Tuning a minibinder against a gammaproteobacterial ATPase

The target is an ATPase from Gammaproteobacteria, or possibly one domain of it: MTQVFILTGPESCGKTTLATALAGYWSAPLVEEQARSYLLEKGRDNPDFHYQEEDLLRIAERQLEAENHALEQQPARLICDTDLLVLMVWSEVKYGKCEPWIQKQFEHSLRHGQRHYILCDWQIPWQEDELREHPDLHRKELFQRYKQKMNDYGIIYTAVGGSTMQRFRQVYALVAREERAQ

The starting design is a 66-residue minibinder: MSEKAREMLEALMLYADRFLEFLREALENGDTSEATKKKARGYGKTLDKWVKELEEQLEEEEEEAQ

Structure prediction before any mutation:
Amino acid sequence: MTQVFILTGPESCGKTTLATALAGYWSAPLVEEQARSYLLEKGRDNPDFHYQEEDLLRIAERQLEAENHALEQQPARLICDTDLLVLMVWSEVKYGKCEPWIQKQFEHSLRHGQRHYILCDWQIPWQEDELREHPDLHRKELFQRYKQKMNDYGIIYTAVGGSTMQRFRQVYALVAREERAQ
Amino acid sequence: MSEKAREMLEALMLYADRFLEFLREALENGDTSEATKKKARGYGKTLDKWVKELEEQLEEEEEEAQ
Repeated sequence: MTQVFILTGPESCGKTTLATALAGYWSAPLVEEQARSYLLEKGRDNPDFHYQEEDLLRIAERQLEAENHALEQQPARLICDTDLLVLMVWSEVKYGKCEPWIQKQFEHSLRHGQRHYILCDWQIPWQEDELREHPDLHRKELFQRYKQKMNDYGIIYTAVGGSTMQRFRQVYALVAREERAQ
Repeated sequence: MSEKAREMLEALMLYADRFLEFLREALENGDTSEATKKKARGYGKTLDKWVKELEEQLEEEEEEAQ
């Protein structure tokens, strides 16, 4: 059965860098975050493009399709640069609601396979910086929203922080502990 | 050396060990495919980046110690 590692967390929290390192280390396939490519494609053809709620649904469809495609090969491990959780949080923050299809598909994914959620900490161990206080507070609030959402669904997750190397070591240690416990 | 630098070095060593293992497997199997070459380049790129980050961290620690 494929062990799926989901990297999630606020924007600009280093998910992609960590996902790339883990996929390389385990020689595992990587499912890339689809939001970036989708929005870049739309913006390339229309400079006035502003995404709408419907676009989040289209992104969710792409994200799920990419994950399902990778699972068809039945790899030992799969690294996902996020999943539908990000889209649920994004939709709720932006629109106060989320398309039921996204919620249903996310809930379905939780019932199938072995999923390990890695929550990337927005926080750098850092002294106060007046110029950055507001961006950090926003990402801190988003981090708490991720925690709450996962707790509401009963998802066990591991929060990781620091540089990519430190986060890599934290994931490595988690997997080693689990293997010894078996 | 600080605990942070220690953790970074440990991560670097783990990644380097995996790269070495990858190379041994490729040699044993005679694998010269483009997929293998791409993976080797990926390991090299990550290691290069992590060495630079460790160097920067150690330089910062030296400056703080002065």

Every structure and every effect on binding described here is computed, not measured.

Step 1 is A11G+L54M. In the binder's first helix, A11 rests against the target's M165, which L54 in the second helix only grazes. The predicted verdict is reduced binding, so the starting design remains the current lead. The variant finds no reliable placement on the target. Glycine removes a small hydrophobic contact and tends to loosen a helix, which could explain this, though L54M may contribute.

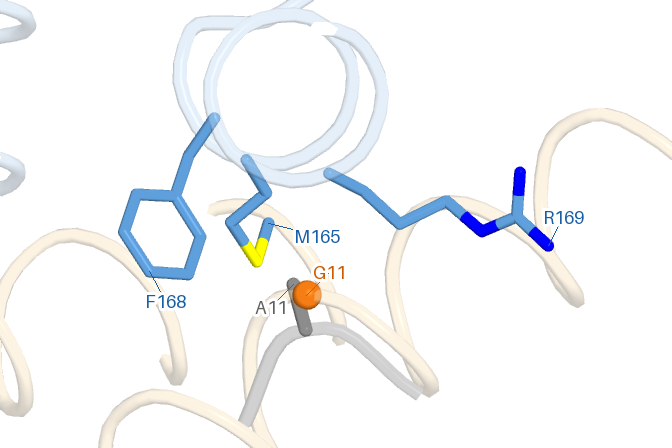
A11G beside the target's M165, F168 and R169, with the old side chain in gray, the new one in orange and target residues in blue. Each close-up shows one of several predicted models, with close polar atoms joined by dashes; the discussion ignores those that don't recur across predictions.

Step 2 tries E7D+E53D, shortening two acidic side chains. The binder's E7 hydrogen bonds to the target's Q166, and its E53 brushes the target's M165. Carrying both changes, the modelled complex appears about as stable as the current lead, and neither is kept. D7 still touches Q166 but loses the hydrogen bond, while D53 stays at the fringe of M165. That bond seems dispensable here, at least while the negative charge remains.

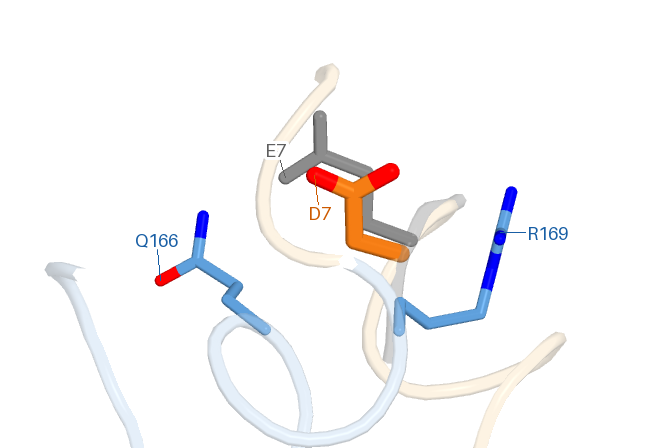
E7D, with the target's Q166 and R169.

Step 3 makes Y43S+E53I in the second helix. Y43 lies against the target's G24 and hydrogen bonds to its backbone, whereas E53 has only its faint contact with the target's M165. The binder is predicted to underperform the current lead, and the pair is dropped. Its position on the target becomes uncertain. Glycine leaves an exposed patch on the target helix that serine may be too short to cover, but the loss of charge at binder position 53 could also matter.

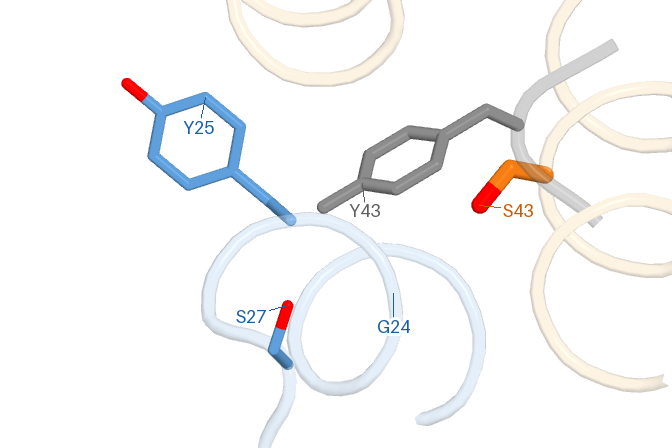
Y43S, with the target's G24, Y25 and S27.

Step 4 is G42S+Y43M. The binder's G42 has no steady partner, and Y43 is again the residue covering and hydrogen bonding to the target's G24. The predicted verdict is improved binding, and this becomes the current lead. M43 still covers G24, without the hydrogen bond, and S42 just reaches the target's T20. The binder's K39 also picks up a contact with the target's S27. Position 43 may need reach and a nonpolar surface more than a hydroxyl, and replacing glycine may steady the helix. The two contributions cannot be separated.

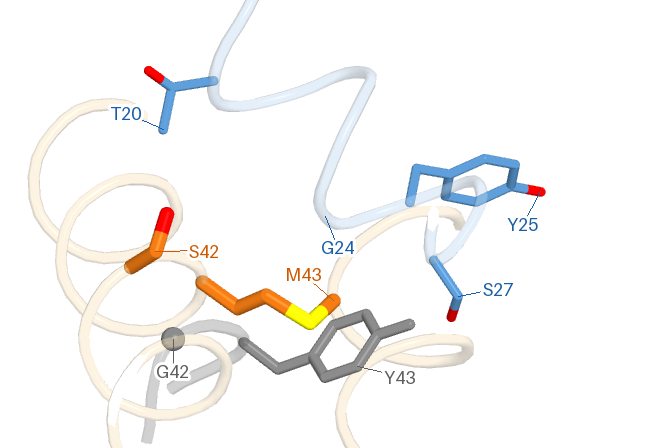
G42S+Y43M, with the target's T20, G24, Y25 and S27.

Step 5 brings A11L+Y15K to the first helix. A11 sits against the target's M165. Y15 nestles among the target's A21, Y25 and F168 and hydrogen bonds to the backbone of A21. With these changes, the predicted complex looks far less stable than the current lead, which stays. No convincing binding arrangement emerges. Lysine probably puts a charge where an aromatic ring was sheltered, and leucine may be too bulky for the space alanine occupied.

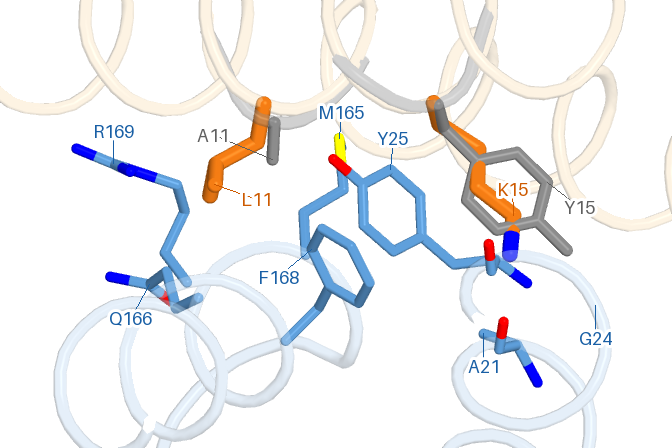
A11L+Y15K laid onto the earlier design's pose, with target residues including A21, Y25, M165 and F168.

Step 6 tests E10Q+L14A. The binder's E10 forms a salt bridge with the target's R169, and its L14 leans on the target's Y172. In the prediction, this binder falls short of the current lead and is set aside. Q10 keeps a hydrogen bond to R169 but has no charge to pair with it. A14 loses Y172 and only skims the target's Y25. Weaker charge pairing and reduced hydrophobic contact are both plausible costs.

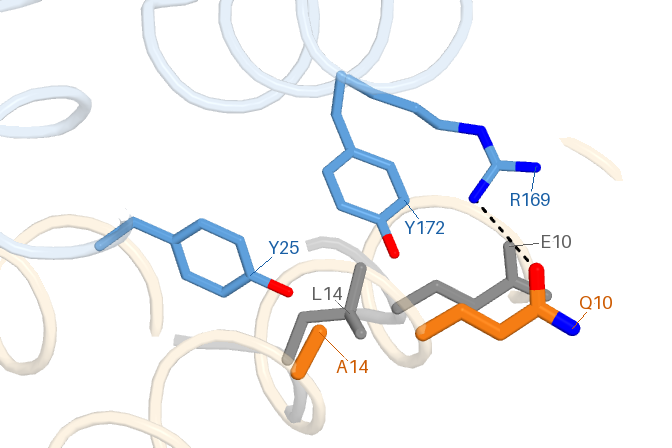
E10Q+L14A, with the target's Y25, R169 and Y172.

Step 7 is L14Y+L54Q, replacing the binder leucines that meet the target's Y172 and, faintly, M165. The computed verdict is sharply reduced binding, and the current lead stands. The variant has no well-defined position on the target. Tyrosine may be too large for the gap beside Y172, or a polar glutamine at 54 may upset the way the binder's own helices fit together.

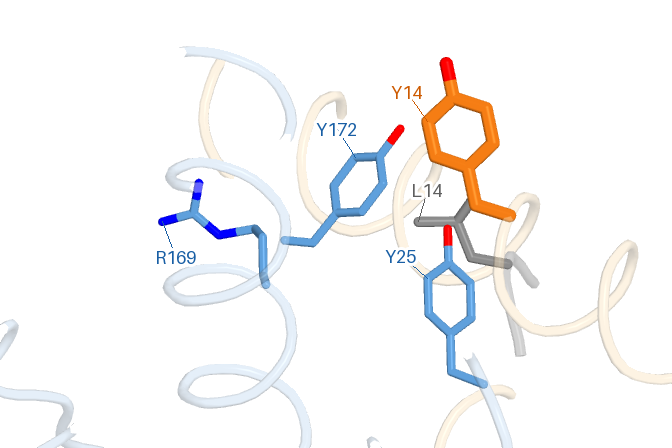
L14Y, with the target's Y25, R169 and Y172.

Step 8 makes Y15M+W50D. The binder's Y15 contacts the target's A21, Y25 and F168, and its W50 spans the target's A21, T164, M165 and F168. Carrying this pair, the complex is expected to be much less stable than the current lead, so both aromatics stay. Again the binder cannot be placed with confidence. The two rings share a largely hydrophobic patch, and losing both while adding a charged aspartate probably strips out the heart of the interface.

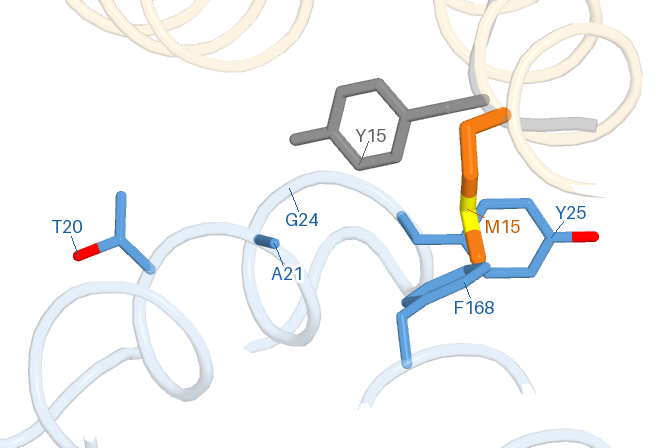
Y15M laid onto the earlier design's pose, with the target's T20, A21, G24, Y25 and F168.

Step 9 tries A11G+R18K. A11 touches the target's M165, while R18 lies along the target's Y25 and hydrogen bonds to its backbone. The binder is predicted to do worse than the current lead, and the pair is discarded. G11 makes only glancing contacts with the target's M165, F168 and R169, and K18 stays against Y25 without the hydrogen bond. Elsewhere, the binder's M8 gains the target's Q166 and its K39 loses the target's S27. A11G has now appeared in two losing pairs, which casts suspicion on glycine without isolating it.

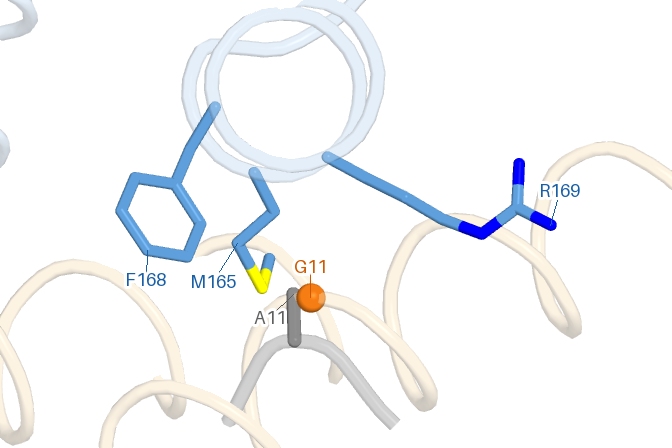
A11G, with the target's M165, F168 and R169.

Step 10 is a single change, L12M, at a first-helix residue that just brushes the target's M165. The predicted verdict is essentially unchanged binding, and the leucine stays. M12 makes fuller contact with M165, to no evident benefit. This position seems to accept either hydrophobic side chain.

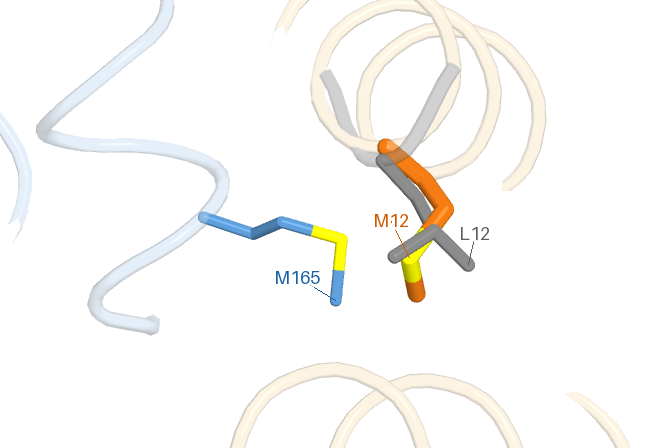
L12M, with the target's M165.

Step 11 pairs L14I+R18K. L14 rests on the target's Y172, and R18 has its side-chain contact and backbone hydrogen bond with the target's Y25. With these changes, the modelled complex appears more stable, and the variant becomes the current lead. I14 now touches the target's Y25 and F168 as well as Y172, while K18 again lies against Y25 without the hydrogen bond. Branched isoleucine may fit this aromatic cluster better than leucine does. It is the likelier source of the gain, though neither change is tested alone.

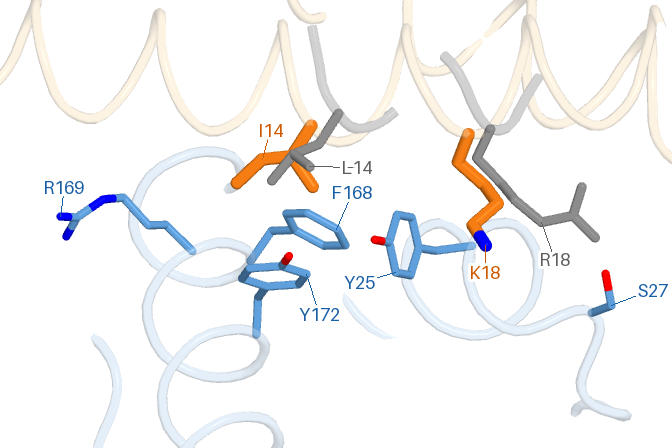
L14I+R18K, with the target's Y25, S27, F168, R169 and Y172.

Step 12 is K18L+S42N. The binder's K18 runs alongside the target's Y25, and its S42 lightly touches the target's T20. The binder is predicted to trail the current lead badly, and neither change survives. The variant settles into no dependable position. Leucine lacks the length and charge of lysine, which may matter beside Y25, and asparagine is a poor helix former that could add to the damage.

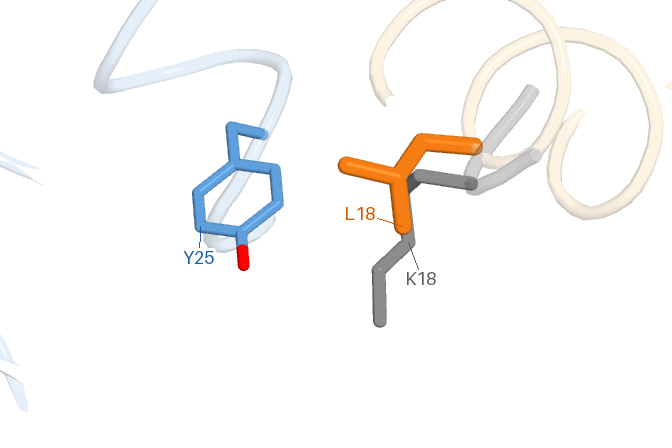
K18L, with the target's Y25.

Step 13 makes E7N+I14V. In the current lead, E7 hydrogen bonds to the target's Q166 and also forms a salt bridge with the target's R169. I14 contacts the target's Y25, F168 and Y172. The predicted verdict is greatly reduced binding, so the current lead holds. N7 touches and hydrogen bonds to R169 but loses both the salt bridge and Q166. V14, one carbon smaller, no longer reaches F168. As in step 6, an acid is neutralized while position 14 shrinks, and either could be responsible.

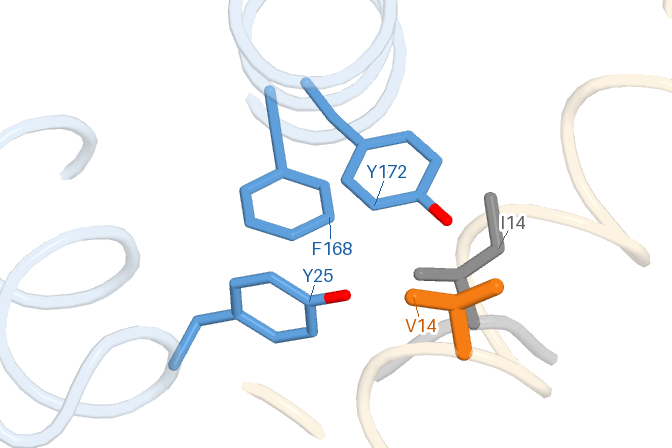
I14V, with the target's Y25, F168 and Y172.

Step 14 is K39R alone. In the current lead, this second-helix lysine hydrogen bonds to S27 in a target loop. Carrying arginine, the predicted complex appears far more stable, and it takes over as the current lead. R39 stays in contact with S27 and hydrogen bonds to the backbone of the target's G24 and Y25. Those residues lie near the end of a helix, where backbone carbonyls are often left free. Arginine's broad guanidinium group can bridge neighboring carbonyls more readily than lysine's amine, which probably explains the gain.

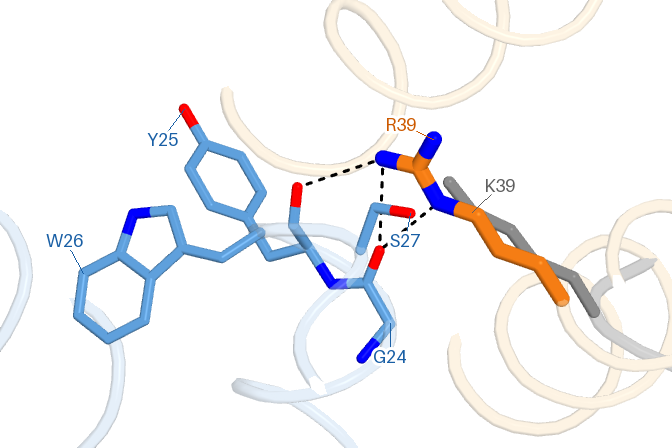
K39R, with the target's G24, Y25, W26 and S27.

Step 15 tests E7M+M8Q. The binder's E7 engages the target's Q166 and R169, and its M8 lies against the target's M165. The binder is expected to underperform the current lead and is not kept. M7 merely grazes R169, while Q8 still contacts M165. Losing the salt bridge is a likely cost, in line with step 13, although polar glutamine may also be a poorer partner for the target's methionine.

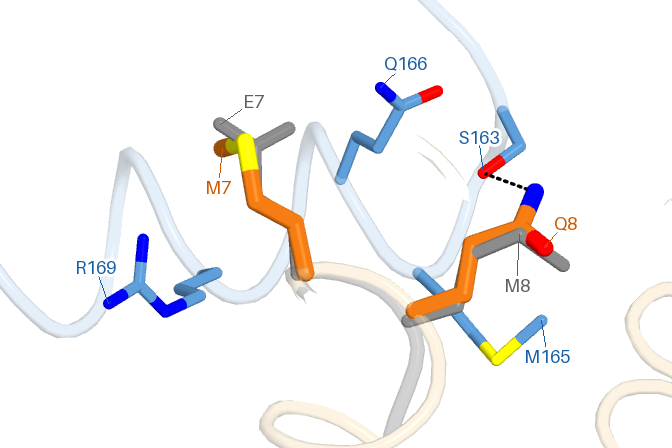
E7M+M8Q, with the target's S163, M165, Q166 and R169.

Step 16 is Y15L+R39K. Y15 holds its place among the target's A21, Y25 and F168, and R39 bonds to the backbone of the target's G24 and Y25. The computed verdict is much weaker binding, leaving the current lead in place. L15 keeps only Y25, losing F168 and A21 along with its hydrogen bond. K39 touches G24 and returns to bonding with the target's S27. Undoing step 14 could account for much of the drop, so the cost of Y15L itself is uncertain.

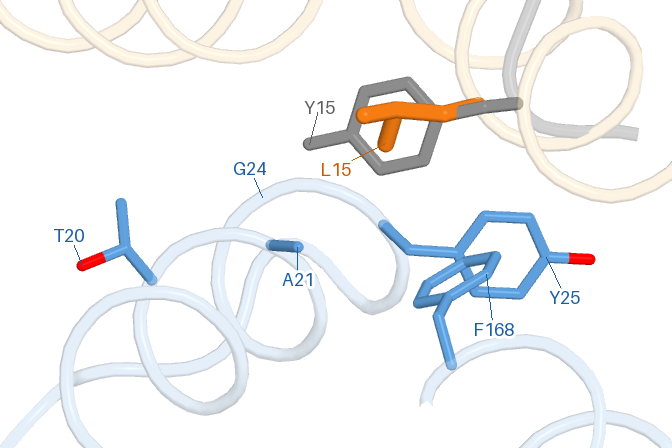
Y15L, with the target's T20, A21, G24, Y25 and F168.

Step 17 makes the single change K18I, at the binder lysine lying along the target's Y25. With isoleucine there, the modelled complex looks less stable than the current lead, and lysine stays. I18 still touches Y25, so the contacts alone do not explain the loss. Together with step 12, it suggests that this site prefers a long, positively charged side chain, perhaps because the charge interacts favorably with the tyrosine ring.

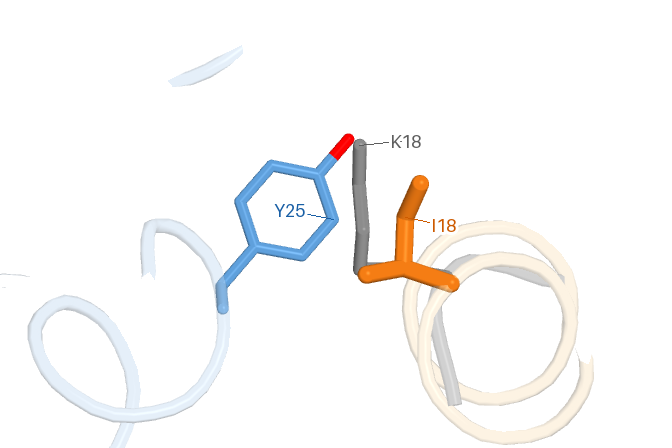
K18I, with the target's Y25.

Step 18 is E53D+E55K in the second helix. E53 only skims the target's M165, and E55 has no steady target contact. The binder is predicted to outperform the current lead, and both changes are kept. D53 is just as peripheral and K55 has no steady partner either, so the contacts offer no explanation. Adding lysine to a very acidic stretch may ease repulsion within the binder, but that is a guess.

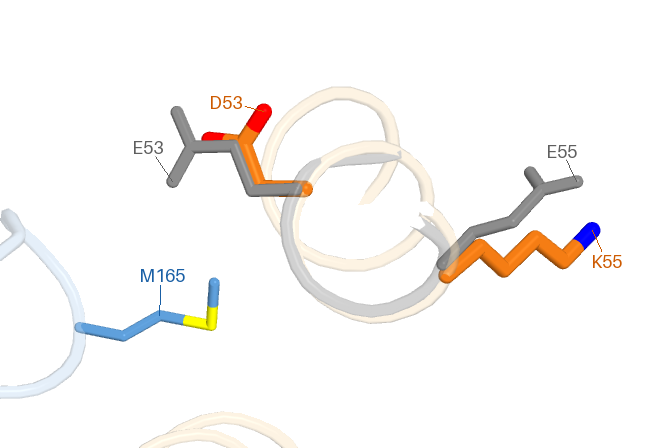
E53D+E55K, with the target's M165.

The best design overall is the one from step 18, which carries L14I+R18K+K39R+G42S+Y43M+E53D+E55K. It has a confidently modelled interface and is predicted to bind far better than the starting design.

Its sequence is: MSEKAREMLEALMIYADKFLEFLREALENGDTSEATKKRARSMGKTLDKWVKDLKEQLEEEEEEAQ

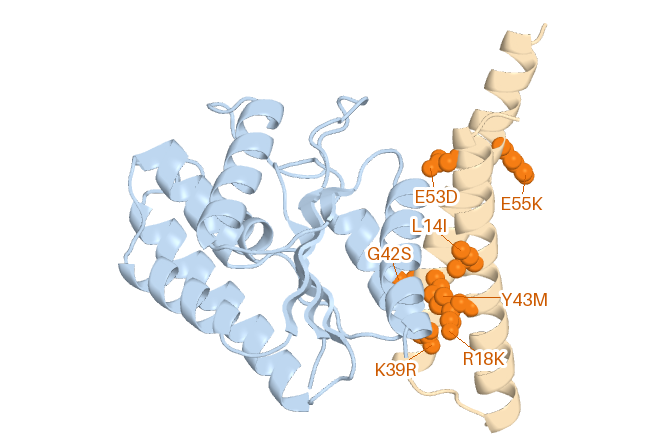
The whole final complex, with the target in pale blue, the binder in pale orange and the side chains that differ from the start as orange spheres.

For this target, the predictions favor a hydrophobic center built on the binder's Y15 and W50, which share the target's A21 and F168. Beside them, isoleucine at binder position 14 fits among the target's Y25, F168 and Y172, while M8 and a small alanine at 11 meet the target's M165. Methionine at binder position 43 is enough to cover the target's G24.

Around that center, the predictions favor well-placed charges. The clearest single gain is arginine at binder position 39, reaching the backbone of the target's G24 and Y25. Binder positions 7 and 10 do best with acids facing the target's R169, and position 18 with lysine or arginine along the target's Y25.

The changes to avoid in the binder are lysine in place of R39 and a branched hydrophobic residue at 18. The predictions also argue against replacing Y15 or W50, neutralizing E7 or E10, putting glycine or leucine at 11, shrinking or enlarging residue 14, and using serine at 43. These latter warnings are less certain, because each comes from changes made in pairs.